# A minibinder at the active-site histidine of a PTS EIIA type-2 domain

The most distinctive residue of this site is a histidine, the one that carries the phosphoryl group in proteins of this family. The target is a PTS EIIA type-2 domain-containing protein from bacteria, and the binder is a minibinder of 87 residues. Nothing here was measured: every structure, and every verdict on binding, came out of computation.

Target sequence: MLANQEEKWEKLKVLDFLDPASVVVDLAATHKRAALEELASLLEKSGKVRDAKATVDILLEREKLGSTGIGQGIAIPHAKTDQTTQVAAAFGLSRRGVQFDALDGEPVYIFFLLVAPPDAAGLHLKALARISRLLKDKFFRQSLRDVKDAVEVLKIIRDEDQY

Starting design: GERREERVAEFTVKGKRYRLTFRSVTYMKGGREVTNFSAELVSLDGEEVPEQLITLMLEIVASTSLLNIDQIFRIPVDQLKRAAALQ

Predicted complex (target, then binder):
């Protein structure tokens, strides 16, 4: 039983919960709320959340505890919500940078927004850890910054998310 | 071979006391340096820690593993204090 659950979590890949339709490489937003709105709209349009506005409200409540812009141009906004039935992510790249109140005081360029239903706490944590592990690699971050389109984003993630 | 680090903070919010212990273990695996983090939040008043605080601690630790131990440690202390104040 324990080995079976550990094996299942260790096999989770980012593309298992990041749909191609939820990827954007030219975020227009310049500030926190607008960035969350753009990303949540991708999840709504791709059928991953019921209501983008309600999802943004929940994400902003989480942001009040402290920014999920963790530094080095990265933000991983996240929340548990009834707006989704499965773990789901949206990816966004901003060319100009977003004023996201990041913990290091710098703009954010790379966004992985993650939502999960309340009953998927284990998968939610696993997904967060998987994303953060990839982002630790400076080459991975730079490759994402240099993409031309969403197809390149998906290729980079697939190639780097092997273990 | 292993390098172990620990940070401990105690804090009080609305008369309730907590201790956060944050640990890292760094070792070599296949020629690469690997660091694992773990955290524990306990009540110093003999009460159960509210589930939402434990959940928040775990989410912060999971989402900030690209940072060093001192950065990772201060983020959950600050955010847990704010969350506990909203109780």
């Amino acid at each position: 039983m324990l080995a079976n659950q550990e094996e299942k979590w260790e096999k989770l890949k980012v593309l298992d919960f990041l749909d191609p339709a939820s990827v954007v490489v030219d975020l227009a937003a310049t500030h926190k709320r607008a960035a969350l709105e753009e990303l949540a709209s991708l999840l709504e349009k791709s059928g991953k959340v019921r209501d983008a506005k309600a999802t943004v409200d929940i994400l902003l409540e989480r942001e009040k505890l402290g920014s999920t812009g963790i530094g080095q141009g990265i933000a991983i906004p996240h929340a548990k919500t009834d707006q989704t039935t499965q773990v789901a992510a949206a990816f966004g790249l901003s060319r100009r940078g977003v004023q996201f109140d990041a913990l290091d005081g710098e703009p954010v360029y790379i966004f992985f927004l993650l939502v999960a239903p309340p009953d998927a706490a284990g998968l939610h944590l696993k997904a967060l850890a998987r994303i953060s592990r990839l982002l630790k690699d400076k080459f991975f971050r730079q490759s994402l910054r240099d993409v031309k389109d969403a197809v390149e984003v998906l290729k980079i993630i697939r190639d780097e998310d092997q273990y | 071979g292993e390098r172990r680090e620990e940070r401990v903070a105690e804090f009080t919010v609305k008369g309730k006391r907590y201790r956060l212990t944050f640990r890292s273990v760094t070792y070599m695996k296949g020629g690469r340096e690997v660091t694992n983090f773990s955290a524990e939040l306990v009540s110093l008043d003999g009460e159960e820690v509210p589930e939402q605080l434990i959940t928040l601690m775990l989410e912060i630790v999971a989402s900030t593993s690209l940072l060093n131990i001192d950065q990772i440690f201060r983020i959950p202390v600050d955010q847990l204090k704010r969350a506990a104040a909203l109780q």

The histidine is the target's His78, on a strand with Lys80. Around it lie helices carrying Arg62, Leu65, His124, Leu125, Leu128, Ala129, Ser132 and Lys136, and loops carrying Ile70 and Leu103. It is a mixed surface, greasy in patches and rich in positive charge.

The starting binder met it with two helices and the loop between them. In the first helix, Leu56, Leu58, Glu59 and Ala62 faced the target. Ser65 and Leu66 followed in the loop, and Ile75, Gln79, Arg82 and Ala83 came from the second helix. Each mutant below was compared with the best design so far, which at first was this one.

## 1. Asp78Asn

Asp78 sits in the binder's second helix and had no steady contact with the target. The replacement trades a negative charge for a neutral amide of similar size. Asp78Asn likely left complex formation unaffected, and the starting design stayed the best. Asn78 made no steady contact either, so the charge here probably matters little to the target.

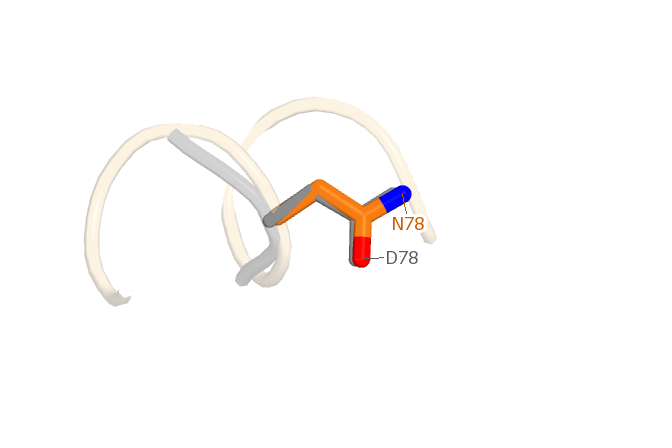
Close-up of Asp78Asn, with the old side chain in gray and the new one in orange; no target residue (these would be blue) is close enough to be drawn. Here and below, any dashes link polar atoms that lie close in one sampled model; the description keeps to bonds found in a majority of the models.

## 2. Glu59Gln

Glu59, in the first helix, formed a salt bridge with the target's Lys80 and lay against His78, His124, Leu125 and Leu128. Glutamine keeps nearly the same size but drops the charge. The mutant was classed, by prediction, as affinity-reducing, so Glu59 was kept. Gln59 still packed against Leu125 and Leu128 and hydrogen-bonded to His124, but the contacts with His78 and Lys80 were gone. A neutral side chain cannot form a salt bridge, which is the likely reason for the loss.

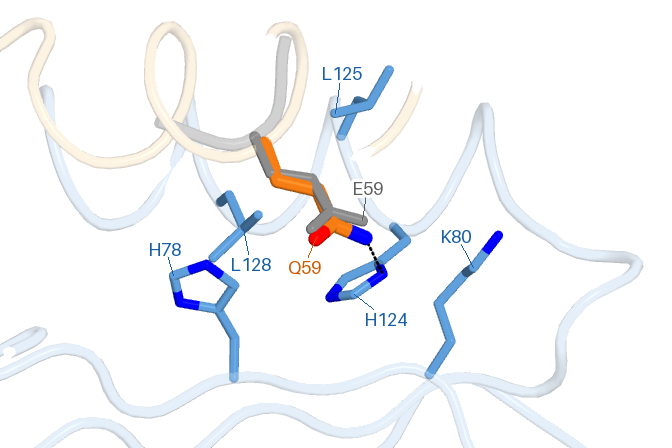
Close-up of Glu59Gln, with the target's His78, Lys80, His124, Leu125 and Leu128.

## 3. Ile60Arg, Ile75Val and Arg82Ser

Three replacements came together. Ile60, in the first helix, made only a slight contact with the target's Arg62. In the second helix, Ile75 packed against Leu103, while the side chain of Arg82 hydrogen-bonded to the backbone of Leu65 and lay against that residue. This variant was predicted to bind the target far worse, and it was set aside. The model could not place the binder dependably, so no new contacts can be read. One plausible contributor is Ile60Arg, which would bring a positive charge near the target's own Arg62, but the three effects cannot be separated.

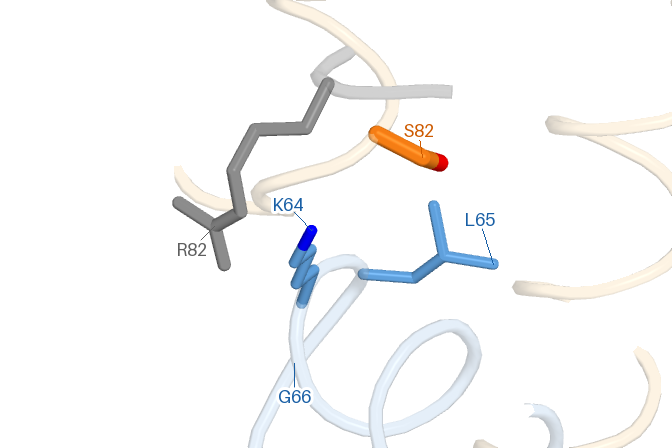
Close-up of Arg82Ser, with the target's Lys64, Leu65 and Gly66.

## 4. Leu66Asp, Gln79Met and Arg82Pro

Leu66, in the loop, packed against the target's Ile70, Leu135 and Lys136. Gln79 hydrogen-bonded to Arg62 and rested on Leu65 and Gly66, and Arg82 held Leu65 as before. With all three replaced, the binder likely ranked far below the best design so far, which remained the starting one. Again the predicted pose was too uncertain to show what the new residues touch. Leu66Asp would put a negative charge among greasy neighbors such as Ile70 and Leu135, a probable handicap, though not one isolated here.

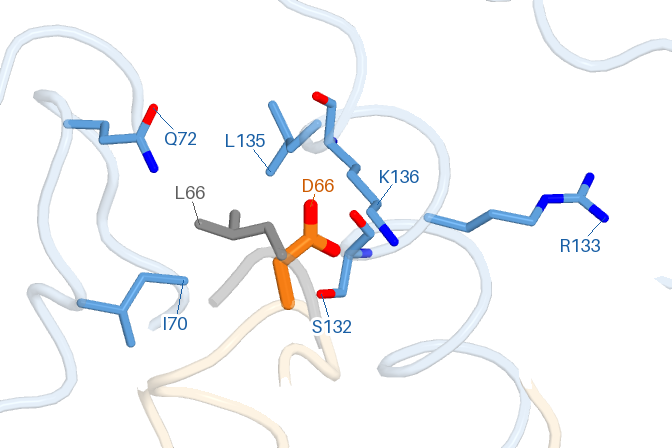
Close-up of Leu66Asp, the mutant laid onto the earlier design's pose, with the target's Ile70, Gln72, Ser132, Arg133, Leu135 and Lys136.

## 5. Phe22Leu, Leu58Gln and Asn68Thr

Only one of these three positions touched the target: Leu58, in the first helix, packed against Leu125. Phe22, on a strand, and Asn68, in the loop, had no steady contact. Together the replacements likely favored complex formation, and by a large margin, so all three were carried forward in a new best design. Gln58 still packed against Leu125, positions 22 and 68 still touched nothing, and the unchanged Leu66 gained a contact with Ser132. These small shifts do not explain so large a gain, and no single replacement can be given the credit.

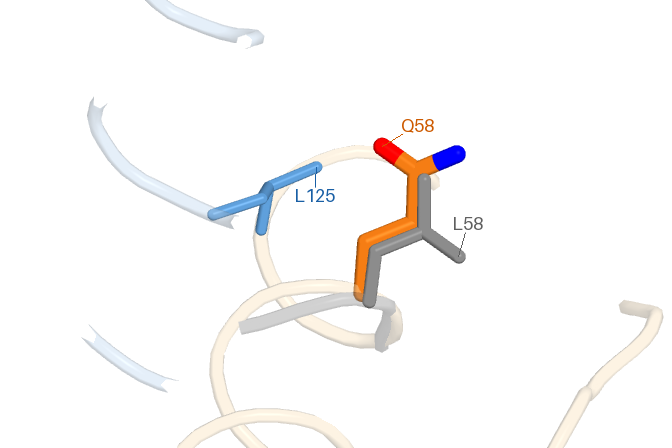
Close-up of Leu58Gln, with the target's Leu125.

## 6. Asp45Asn, Ser65Leu and Ile75Val

Asp45, in a loop, made no steady contact. Ser65 hydrogen-bonded to the target's Ser132 through both its backbone and its side chain, and Ile75 packed against Leu103. The predicted classification was affinity-reducing, strongly so, and none of the three was kept. Val75 held on to Leu103, but Leu65 made only slight contact with Ser132 and Lys136. Nearby, Thr64 lost Ile70 and Leu66 lost Ser132. Leucine's side chain cannot hydrogen-bond, which may account for part of the fall.

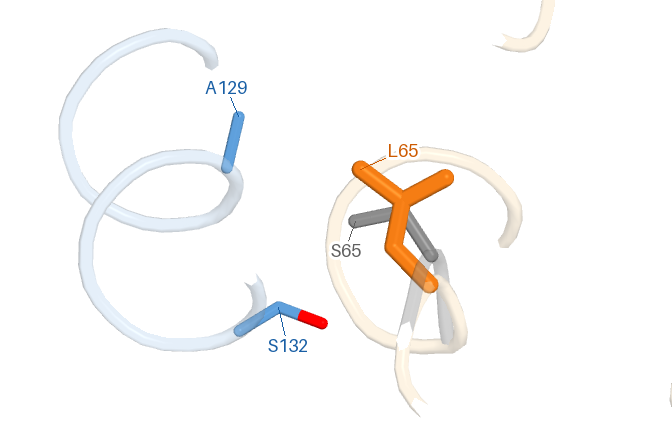
Close-up of Ser65Leu, with the target's Ala129 and Ser132.

## 7. Ala62His, Gln79Phe and Arg82Trp

Ala62, small and in the first helix, packed against Ala129. Gln79 bonded to Arg62 and rested on Leu65 and Gly66, and Arg82 hydrogen-bonded to the backbone of Leu65. The variant with three aromatic rings here was predicted to bind the target far worse, and the best design so far was unchanged. No trustworthy pose emerged. Phenylalanine cannot replace the hydrogen bond from Gln79 to Arg62, a likely cost, but the other two replacements may have weighed as much.

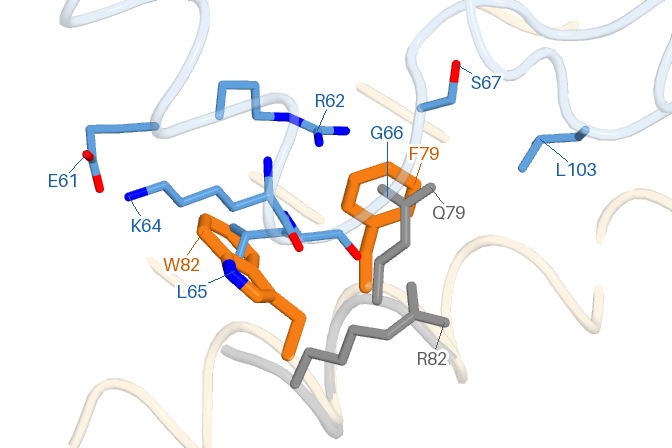
Close-up of Arg82Trp and Gln79Phe, the mutant laid onto the earlier design's pose, with target residues including Arg62, Lys64, Leu65, Gly66 and Leu103.

## 8. Glu59Leu, Ser63Leu and Leu66Tyr

Glu59 held its salt bridge with Lys80 and packed against His124, Leu125 and Leu128. Ser63, also in the first helix, made slight contacts with several residues, among them Ile70, His78 and Ser132. Leu66 packed against Ile70, Ile74, Ser132, Leu135 and Lys136, and its backbone hydrogen-bonded to Ser132. With these replacements, the binder likely ranked far below the best design so far, which stood. The new contacts could not be resolved. Leucine at 59 would leave Lys80 without its charged partner, probably one part of the damage.

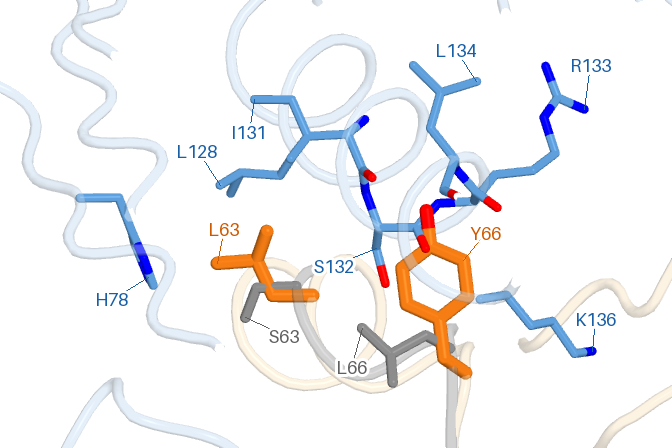
Close-up of Leu66Tyr and Ser63Leu, the mutant laid onto the earlier design's pose, with target residues including His78, Leu128, Ser132 and Lys136.

## 9. Ser65Leu

Here the leucine at position 65 came alone, in place of a serine bonded to Ser132 through backbone and side chain. Ser65Leu likely disfavored complex formation, a plain loss rather than a collapse, and Ser65 stayed. Leu65 kept the backbone hydrogen bond and packed against Ala129 and Ser132. The backbone of Ser63 also gained a bond to Ser132, while Leu66 lost its contact there. The side-chain hydrogen bond was gone, and the added greasy contact apparently did not make up for it.

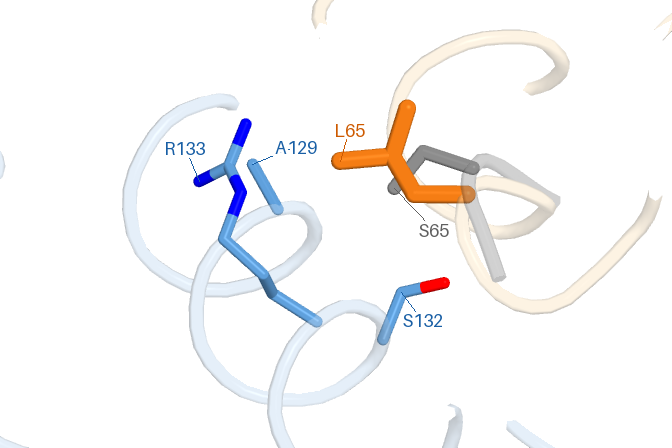
Close-up of Ser65Leu, with the target's Ala129, Ser132 and Arg133.

## 10. Lys29Glu, Leu56Val and Gln58Leu

Lys29, on a strand, had no steady contact. Leu56 packed against Arg62 and Leu65, and Gln58 against Leu125. The last replacement restored the leucine of the starting design. This mutant was classed, by prediction, as strongly affinity-reducing, and Gln58 was retained along with the other two residues. Leu58 still packed against Leu125, and Glu29 touched nothing. Val56 kept Leu65 but lost Arg62, probably because valine is smaller. That modest change hardly explains the size of the drop, and the three effects remain tangled.

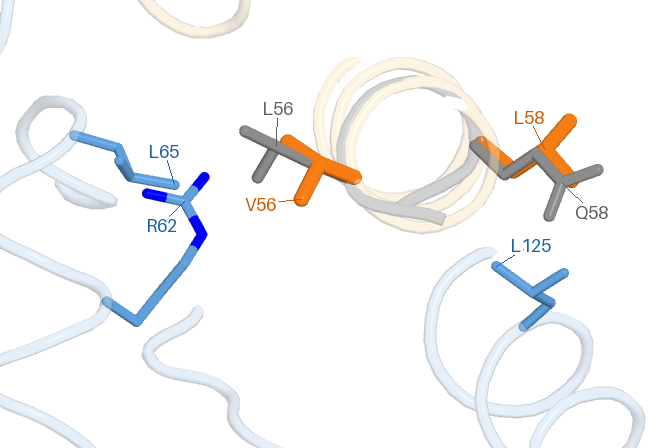
Close-up of Leu56Val and Gln58Leu, with the target's Arg62, Leu65 and Leu125.

## 11. Pro76Leu

Pro76 lies in the second helix, next to Ile75, and had no steady contact with the target. The Pro76Leu variant was predicted to bind the target better, a plain gain, so Leu76 joined the best design so far. The new leucine touched nothing on the target, and the contacts do not explain the improvement. An effect on the binder's own helix is possible, since proline is a poor fit within most helices, but that is only a conjecture.

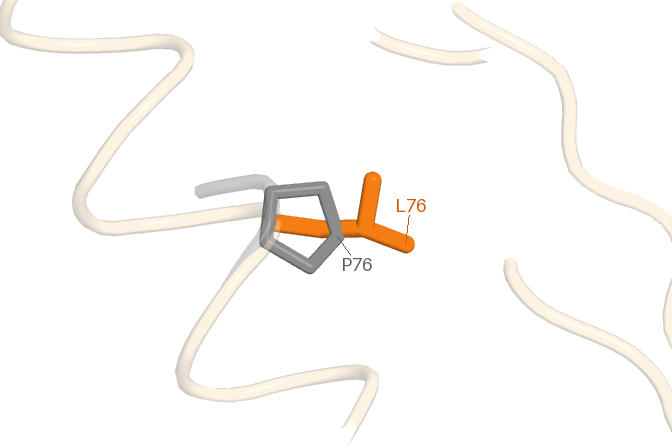
Close-up of Pro76Leu; no target residue is close enough to be drawn.

## 12. Leu56His

Leu56, in the first helix, packed against Arg62 and Leu65. Histidine is more polar and carries a ring. With Leu56His, the binder likely ranked alongside the best design so far, and Leu56 was kept. His56 still packed against Leu65 but lost Arg62, while the side chain of Gln79 gained a hydrogen bond to the backbone of Ser67. That new bond may have offset the lost contact.

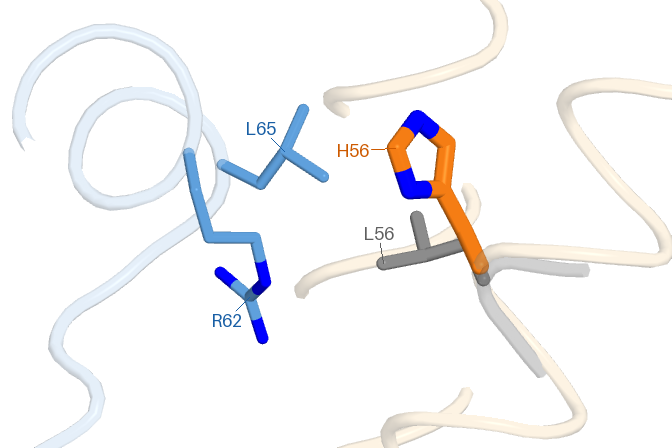
Close-up of Leu56His, with the target's Arg62 and Leu65.

## 13. Glu59Leu, Gln79Phe and Leu86Tyr

Glu59 held Lys80 by its salt bridge and packed against His78, His124, Leu125 and Leu128. Gln79 bonded to Arg62 and rested on Leu65 and Gly66. Leu86, late in the second helix, made only a slight contact with Leu65. Together these replacements likely disfavored complex formation, severely, and none was adopted. The pose was again unreliable. Two polar side chains with partners on the target gave way to greasy ones, which probably hurt, though their shares cannot be told apart.

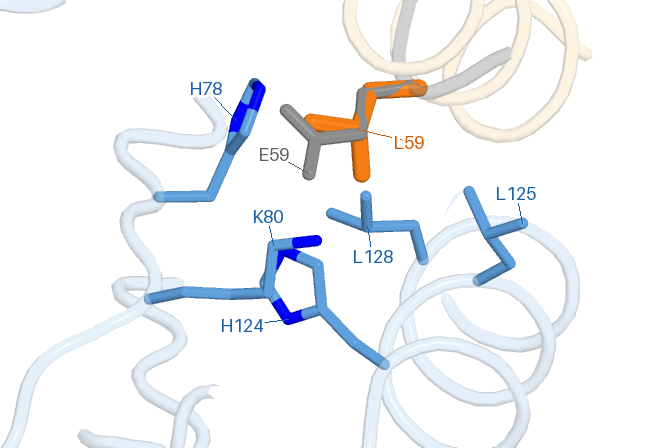
Close-up of Glu59Leu, the mutant laid onto the earlier design's pose, with the target's His78, Lys80, His124, Leu125 and Leu128.

## 14. Leu56Met, Glu59Ala and Ala62Gly

All three positions lie in the first helix. Leu56 packed against Arg62 and Leu65, Glu59 held Lys80 and its neighbors, and Ala62 packed against Leu128 and Ala129. The predicted classification was affinity-reducing, by a wide margin, and the best design so far was unchanged. No dependable contacts could be read for the new residues. Alanine has neither the charge nor the size of glutamate, so losing the grip on Lys80 is a likely factor, in unknown proportion to the others.

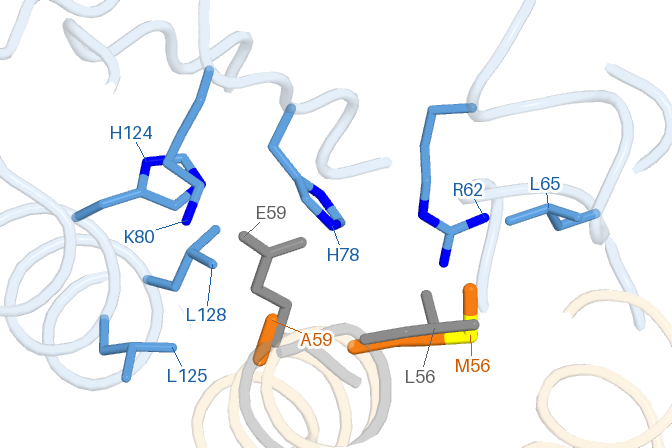
Close-up of Glu59Ala and Leu56Met, the mutant laid onto the earlier design's pose, with target residues including Arg62, Leu65, His78, Lys80 and Leu125.

## 15. Ser63Gly, Arg82Tyr and Leu86Lys

Ser63 made slight contacts with Ile70, Ile76, His78, Leu128 and Ser132. Arg82 packed against Leu65, which Leu86 also touched lightly. This variant was predicted to bind the target worse, a plain loss, and its replacements were dropped. Tyr82 still packed against Leu65. Gly63 lost the slight contact with His78, as expected of a residue without a side chain, and Lys86 lost its touch on Leu65. Which of these mattered most is not clear.

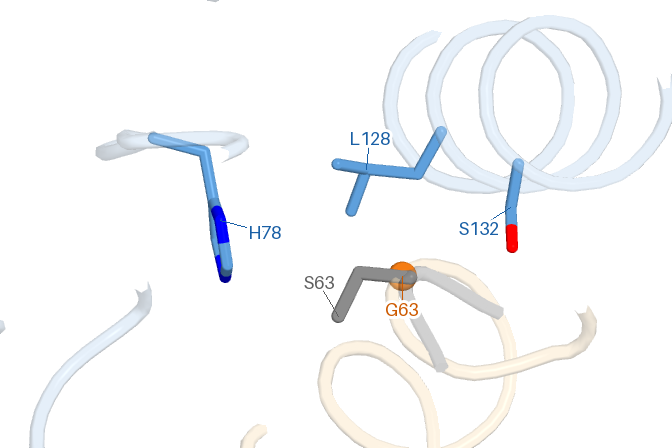
Close-up of Ser63Gly, with the target's His78, Leu128 and Ser132.

## The final design

The best design overall was the one reached with Pro76Leu. It carries four replacements relative to the start: Phe22Leu, Leu58Gln, Asn68Thr and Pro76Leu. It was predicted to bind far better than the starting design, with a confidently modelled interface.

Final design: GERREERVAEFTVKGKRYRLTLRSVTYMKGGREVTNFSAELVSLDGEEVPEQLITLMQEIVASTSLLTIDQIFRILVDQLKRAAALQ

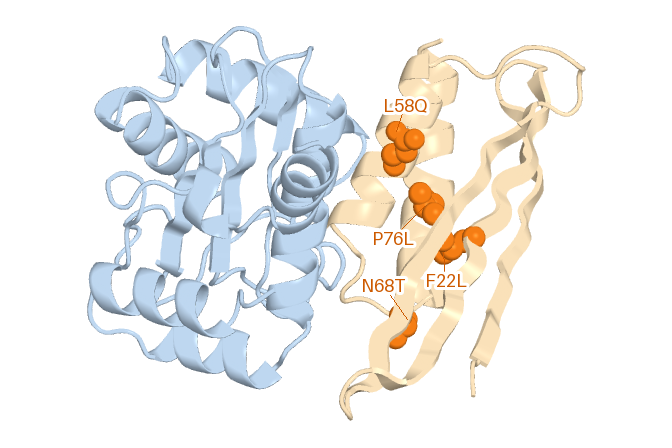
The whole final complex, with the target in pale blue, the binder in pale orange, and the side chains that differ from the start as orange spheres.

## What this site favors in a binder

The predictions favor a negative charge at binder position 59, facing the target's Lys80 and packing beside His78, His124, Leu125 and Leu128. Glutamine alone cost affinity in the model, and leucine and alanine appeared only in mutants that fared far worse.

Position 65 favors a small polar residue that can hydrogen-bond to Ser132. Leucine there was predicted to be worse on its own, and worse still in company.

Other preferences are less certain, because the replacements came in groups. Position 66 seems to want a greasy, uncharged side chain against Ile70 and Lys136, and position 79 a polar one that can bond to Arg62. Alanine at 62 suits the contact with Leu128 and Ala129, while histidine and glycine appeared only in failing groups. Arginine at 82 is the safer choice beside Leu65, although tyrosine kept that contact. Position 56 looks more tolerant, since histidine did about as well as leucine.

Glutamine at 58 arrived with a large predicted gain, and its return to leucine accompanied a large loss, but other changes were present both times. Leucine at 76 helped on its own without touching the target, a reminder that residues away from the interface can matter too. What the predictions advise against is giving up the charge at 59 or putting a bulky greasy residue at 65.